# Side-chain changes in a minibinder against a cyanovirin-N domain protein

The binder covers two adjoining surfaces of a cyanovirin-N domain-containing protein from Cyanophyceae: a largely basic patch of strands and loops, and a C-terminal segment in which a tryptophan precedes a run of arginines. All structures and outcomes described here are computational predictions, not laboratory measurements.

Target sequence: MNPLGKEALAGNFSRSCGNIRVEQGQFLHATCKDRSANNRNTSLDLNSGIGNKDGHLTRSGGYISTCKNIKWDGGTTLQADCRTYSKDWRTGTKLDLNRVISNQDGNLTFDRNTSWRRR

Starting minibinder, 82 residues: VSKEIDRMLKKMSLDELAEFGKRLADKAEDGSKLAERQLKRAARELMRRMRALGYEYEYENVTASEYYEMADEALEIIRELQ

The two are predicted to dock like this:
Amino acid sequence: MNPLGKEALAGNFSRSCGNIRVEQGQFLHATCKDRSANNRNTSLDLNSGIGNKDGHLTRSGGYISTCKNIKWDGGTTLQADCRTYSKDWRTGTKLDLNRVISNQDGNLTFDRNTSWRRR
Amino acid sequence: VSKEIDRMLKKMSLDELAEFGKRLADKAEDGSKLAERQLKRAARELMRRMRALGYEYEYENVTASEYYEMADEALEIIRELQ
């Protein structure tokens, strides 16, 4: 039995969080339900868990130092122009924050584990 | 033809599959619809191999950026099984 839904999927914070906003292209804020179904205000520094791999936004960290023109779509999609290994810019790389962030008992948390699940 | 690429993908080592898919991801981000379709096939082949090892990917579809992460994570899992 999984309190976050039918199957134990990583991420998908927006299923149990509202009032979602991204400040300065870096700080994610939301109001999330804890395991008692109470609302909690929570924040997460996206730079601590989102990075840039050859011009692509990925799970890791540090994207602020190698990405520019950071945009947020008003929902869960982050977009940026990020530096490639060849020192070019890949424009418009996108990451759905629902793929990498979950609500853990009322707290926004990066899924430190891979999206591969052991069965 | 699409069956031809599937046959080619099955012959690749895991390292070759990961690298090939990353090159497809780059081309897909550049707008190639062919590369976008081929990337989906590369992702499915990677998922098939990992499923045989007891690992399921949480998402059915991946973007170009997500493929990079998915592939590197799969390689790390395989190395840890060594």

Binder residues 54 to 58 pair backbone to backbone with the target's C-terminal segment, while side chains from helix 3, the strand and helix 4 surround target W116. Helices 2 and 4 meet the patch containing target K53, D54, H56, R59 and R90. Each variant is built on and compared with the baseline, the best design up to that point.

## 1. L46->M, E58->H, I77->M

Together, L46->M, E58->H and I77->M leave predicted affinity about the same. Both methionines keep hydrophobic contact with target W116. Binder H58 loses the salt bridge to target R117 but touches L9 and retains the backbone bond to S115. The starting design remains the baseline.

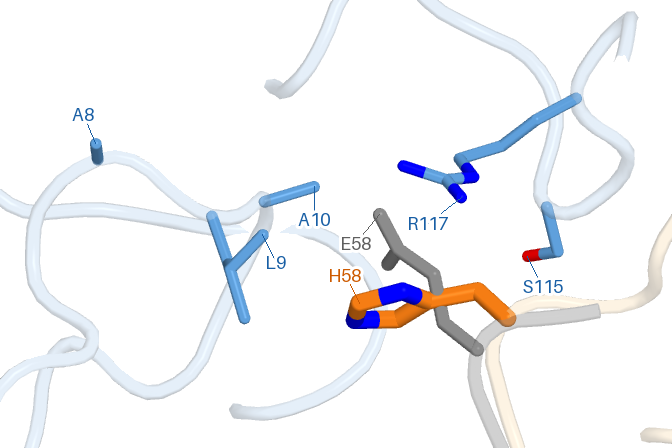
E58->H near target L9, S115 and R117, with the old side chain gray, the new one orange and target residues blue. Throughout, dashed lines are the polar contacts of just the one model drawn; only those that persist from model to model count as bonds in the text.

## 2. N61->E

N61->E makes no appreciable difference to the modelled interaction and is not kept. Either side chain in this binder loop only grazes target R99, so the added charge finds no firm partner.

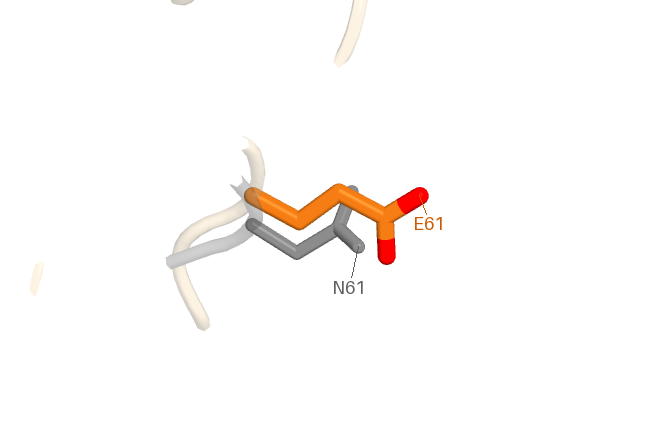
N61->E, with no target residue near enough to be drawn.

## 3. Y55->E, Y57->F, Y59->Q

The combination of Y55->E, Y57->F and Y59->Q is predicted to weaken binding and is dropped. The original tyrosines collectively lie against target R99, S115, W116 and R118, whereas the variant cannot be placed reliably. Lost aromatic packing is a plausible cause, though no single mutation can be blamed.

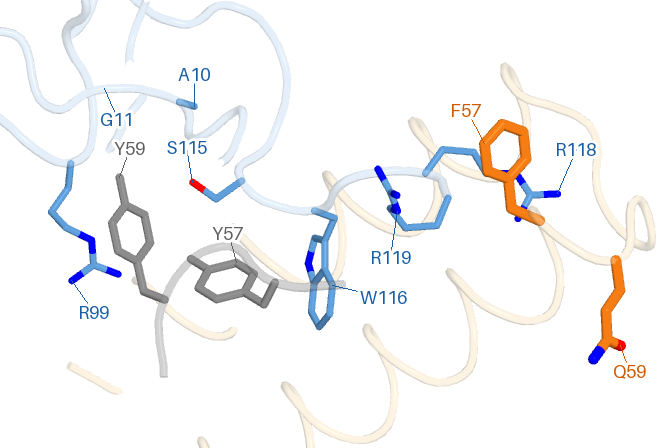
Y59->Q and Y57->F laid onto the earlier design's pose, near target R99, S115 and W116.

## 4. Y57->P, E58->M, E66->Y

With Y57->P, E58->M and E66->Y, predicted affinity holds level and the baseline stands. Binder P57 still touches target W116, and M58 lies along target L9 and S115 to R117. Binder Y66 trades a salt bridge with target R99 for a hydrogen bond to the S115 backbone. Gains and losses may cancel.

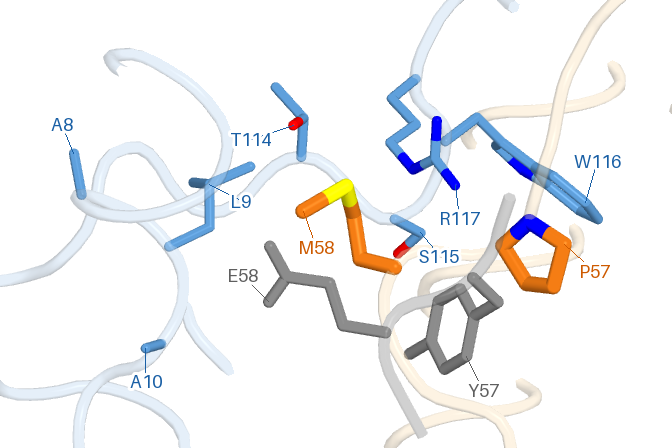
E58->M and Y57->P beside target L9, S115, W116 and R117.

## 5. E58->N

E58->N has little effect on predicted binding and is not adopted. The amide replaces the salt bridge to target R117 with a hydrogen bond, and backbone pairing with target S115 persists. Negative charge appears dispensable at this loop position.

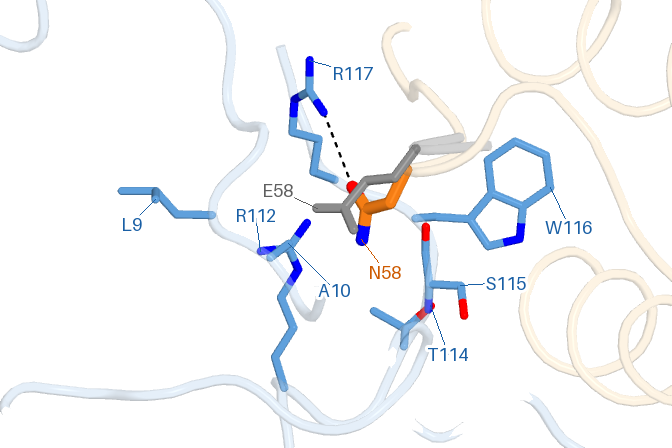
E58->N with target S115, W116 and R117.

## 6. Y55->S

The modelled interaction gets weaker with Y55->S, so tyrosine stays. Its ring extends from the binder's strand onto target W116 and R118, and with serine no dependable pose emerges. Serine is probably too small to cover those flat side chains.

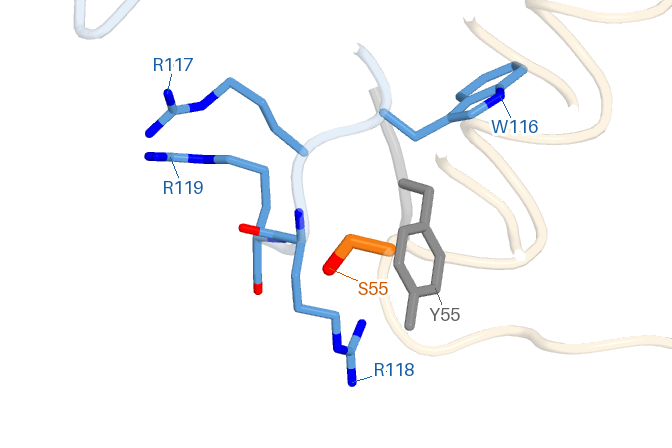
Y55->S laid onto the earlier design's pose, beside target W116 and R118.

## 7. D26->N, E29->S, I78->V

Predicted affinity increases with D26->N, E29->S and I78->V, and all three enter the baseline. In helix 2, binder D26 forms a salt bridge with target R90 but sits near the like-charged target D54. Neutral N26 hydrogen bonds to target D54, H56 and R90.

Binder S29 largely gives up the glutamate's packing against target H56 and R90, and binder position 78 has no lasting contact either way. Relief of charge repulsion is a reasonable explanation, but the mutations are not tested separately.

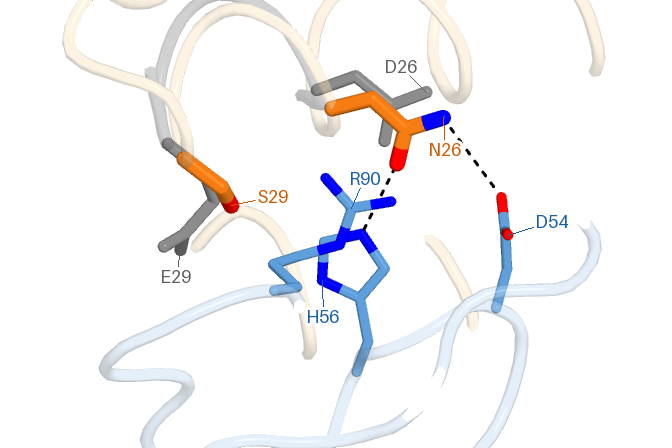
D26->N and E29->S facing target D54, H56 and R90.

## 8. E58->M

E58->M alone leaves the modelled interaction essentially unchanged and is set aside. Methionine adds packing against target R117 and preserves the backbone bond to target S115, which may matter more than the side chain.

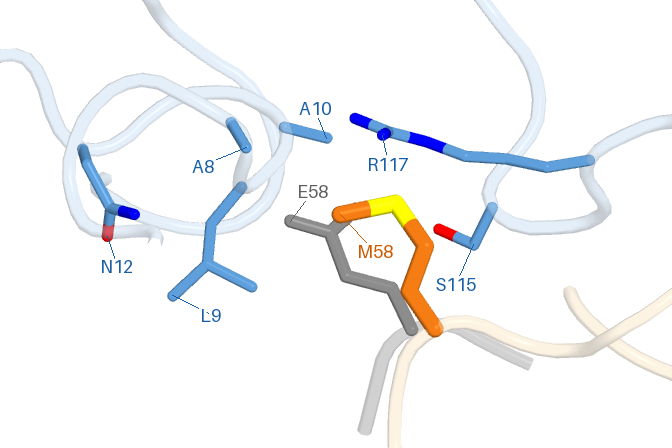
E58->M near target L9, S115 and R117.

## 9. Y68->R

Y68->R is predicted to weaken binding greatly and is rejected. This helix 4 tyrosine rests on target K53, D54 and H56 and hydrogen bonds to D54. The arginine variant has no well-defined placement, perhaps because it removes the ring and brings positive charge near target K53.

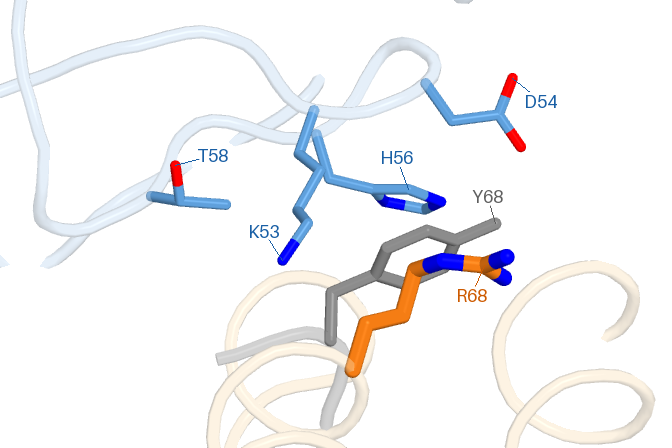
Y68->R among target K53, D54, H56 and T58.

## 10. M50->K, Y55->Q, Y68->E

Predicted affinity decreases sharply with M50->K, Y55->Q and Y68->E, and none is kept. In the baseline, binder M50 and Y55 contact target W116, while Y68 covers target K53, D54 and H56. The variant's pose is uncertain, and its polar replacements probably disturb both patches.

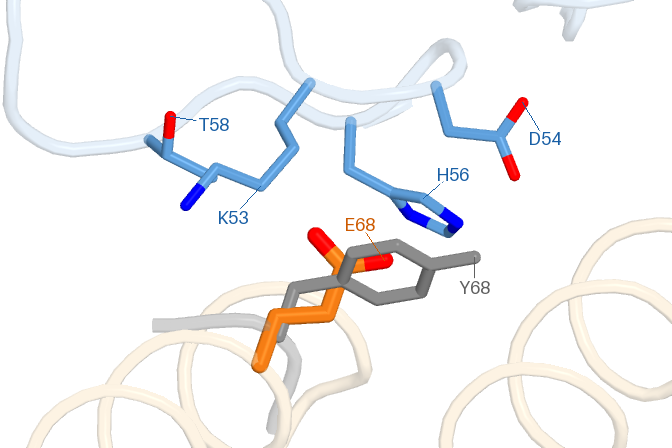
Y68->E laid onto the earlier design's pose, near target K53, D54 and H56.

## 11. N26->E

N26->E makes the modelled interaction much weaker, so asparagine is retained. Its hydrogen bonds to target D54, H56 and R90 give way to a complex with no trustworthy geometry. Renewed repulsion from target D54 may contribute, but the starting design docks with aspartate here, so glutamate's extra length probably matters too.

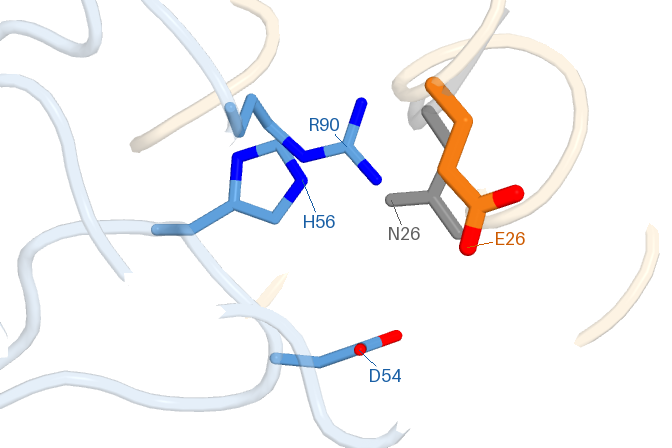
N26->E beside target D54, H56 and R90.

## 12. Y57->R, S65->F, Y68->I

A large decrease in predicted affinity follows Y57->R, S65->F and Y68->I, which are discarded. Binder Y57 ordinarily touches target S115 and W116, and binder S65 hydrogen bonds to target H56 and T93. No reliable pose remains. Added positive charge, crowding at position 65 and loss of the Y68 ring are all possible causes.

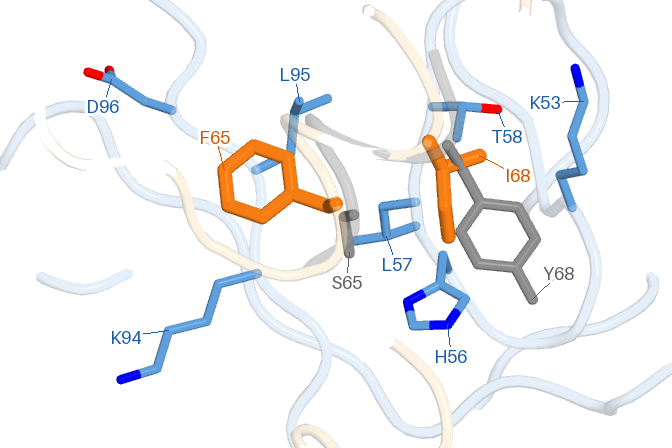
S65->F and Y68->I laid onto the earlier design's pose, near target K53, H56, T58 and K94.

## 13. M50->I, Y59->S, E69->D

Combining M50->I, Y59->S and E69->D is predicted to weaken binding substantially, and the baseline is unchanged. The original residues contact target W116, R99 with S115, and R59, respectively. The variant cannot be positioned with confidence, so its contacts do not reveal which mutation is responsible.

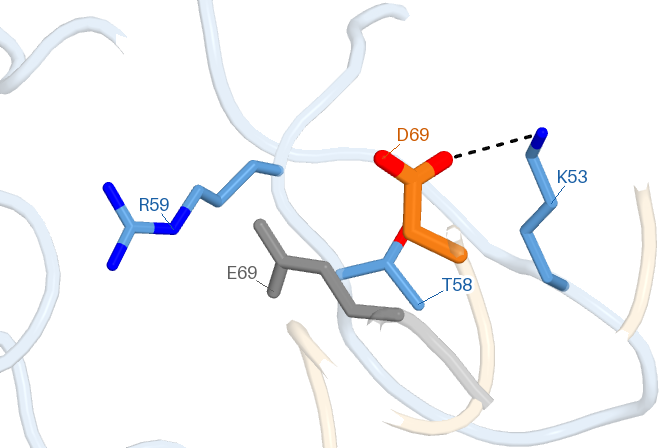
E69->D near target K53, T58 and R59.

## 14. L46->V, D72->E, E73->K

Predicted affinity barely moves with L46->V, D72->E and E73->K, which are not carried forward. Binder V46 still reaches target W116, and E72 keeps the salt bridge to target K53. Binder K73 loses the bridge to target R59, possibly offset by a new one between binder E58 and target R112.

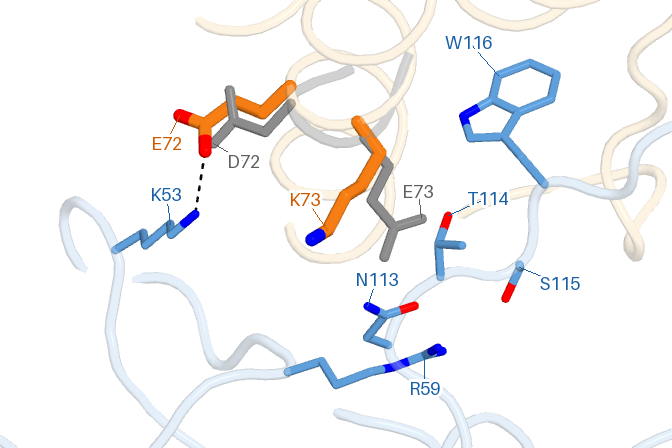
E73->K and D72->E with target K53, R59 and T114.

## 15. V62->T

V62->T is neutral for predicted binding and is not retained. This loop valine only brushes target R99, and threonine makes no persistent contact, consistent with a peripheral position.

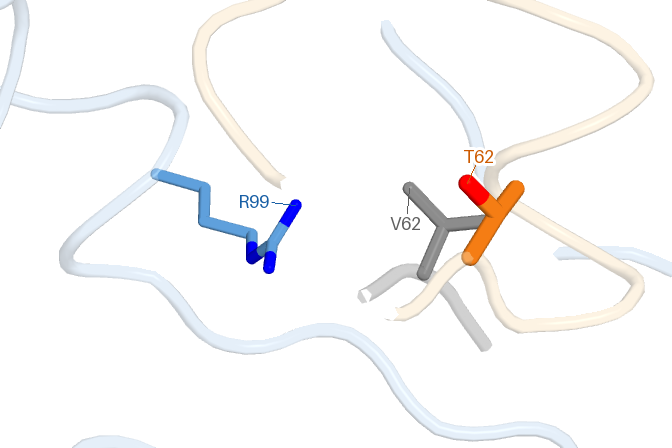
V62->T near target R99.

## 16. E58->T

The modelled interaction is about as strong with E58->T as without it, so glutamate stays. Threonine keeps the backbone pairing and adds hydrogen bonds to target R117 and the S115 backbone. As with asparagine, these bring no evident advantage.

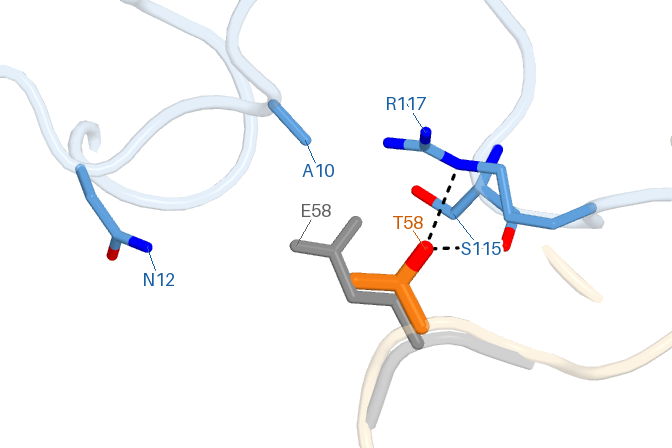
E58->T beside target S115 and R117.

## 17. Y55->M, E56->Y, D72->F

Predicted affinity decreases with Y55->M, E56->Y and D72->F, and the set is dropped. Binder M55 still lies against target W116 and R118. Binder Y56 exchanges a salt bridge with target R119 for a hydrogen bond, and F72 loses the bridge to target K53. The missing charge pairs, the missing ring at position 55, or both could account for the decline.

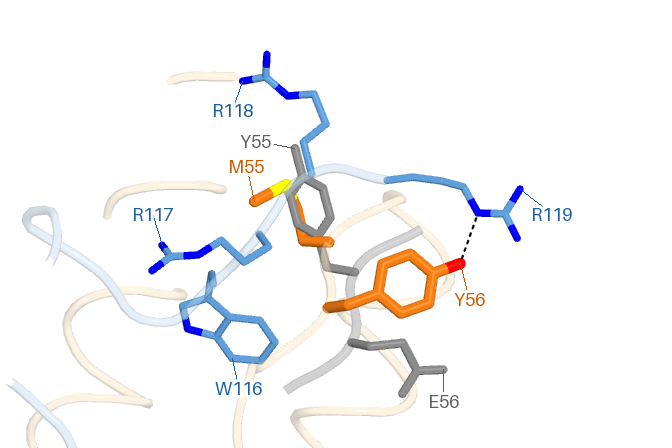
E56->Y and Y55->M along target W116 to R119.

## 18. E69->D

On its own, E69->D is predicted to strengthen binding greatly, and it joins the baseline. Glutamate at this helix 4 position forms a salt bridge with target R59. Aspartate instead hydrogen bonds to the R59 backbone and nestles against target T58 and R59. Elsewhere, binder E58 gains a salt bridge to target R112 and binder E73 a bond to the target S115 backbone, while binder S65 loses its hydrogen bond to target H56.

The shorter side chain may let helix 4 seat more snugly. The loss in variant 13 therefore probably arises from M50->I, Y59->S or their combination with aspartate.

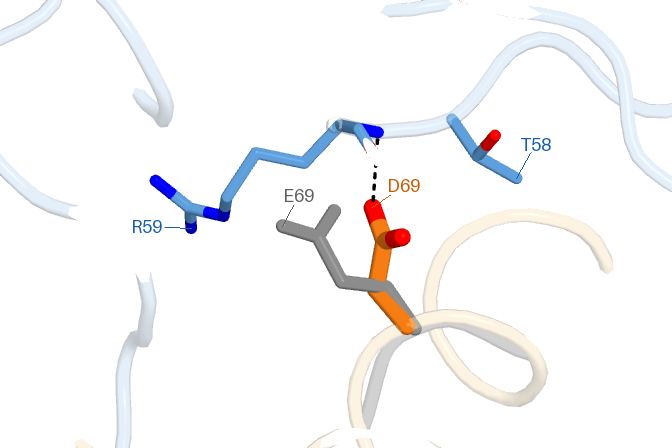
E69->D against target T58 and R59.

## 19. Y55->I, D72->E, E73->Q

The modelled interaction gets far weaker with Y55->I, D72->E and E73->Q, and none is adopted. Binder I55 touches target W116 but no longer R118. Binder E72 still pairs with target K53, whereas Q73 loses the salt bridge to target R59 and the bond to the S115 backbone. Variant 14 tolerates changes at positions 72 and 73, which points toward Y55->I, although E73 may matter more once position 69 no longer bridges to target R59.

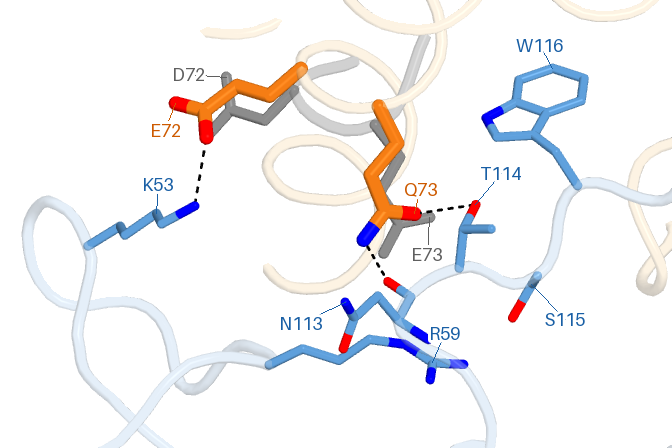
E73->Q and D72->E near target K53, R59, T114 and S115.

## The resulting design and what the target favors

The best design is variant 18, which carries D26->N, E29->S, E69->D and I78->V. Its interface is modelled with confidence, and its predicted binding is far stronger than that of the starting design.

Final sequence: VSKEIDRMLKKMSLDELAEFGKRLANKASDGSKLAERQLKRAARELMRRMRALGYEYEYENVTASEYYDMADEALEIVRELQ

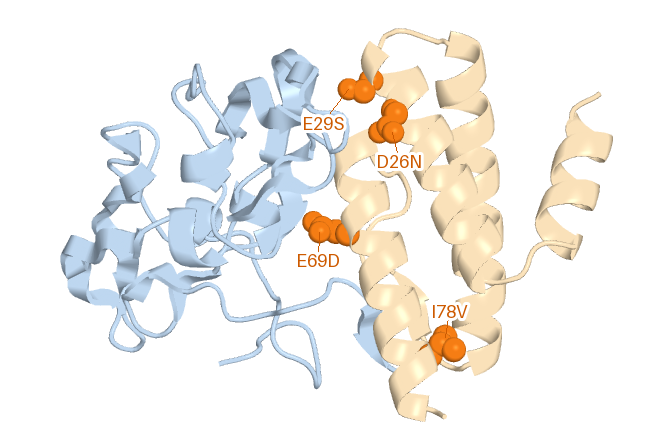
The final complex, with the target pale blue, the binder pale orange and side chains that differ from the start as orange spheres.

At the target's C-terminal segment, the predictions favor a backbone-paired binder strand and a hydrophobic cradle for target W116, formed by binder L46, M50, Y55, Y57, M70, A74 and I77. Tyrosine is preferred at position 55, since every variant replacing it fares worse. Binder positions 46 and 77 accept the other hydrophobic residues tried, and loop positions 58, 61 and 62 tolerate change without benefit.

On the neighboring patch, the predictions favor binder Y68 over target K53, D54 and H56, a neutral amide at position 26 between target D54 and R90, and a short aspartate at position 69 to reach the target R59 backbone. Acidic binder residues at 56, 72 and 73 complement the basic surface, though individual salt bridges are not always needed. The predictions argue against glutamate at position 26 and against removing the ring at 55 or 68. Less certainly, because they are changed only in combinations, binder M50, Y59 and S65 are also best left in place.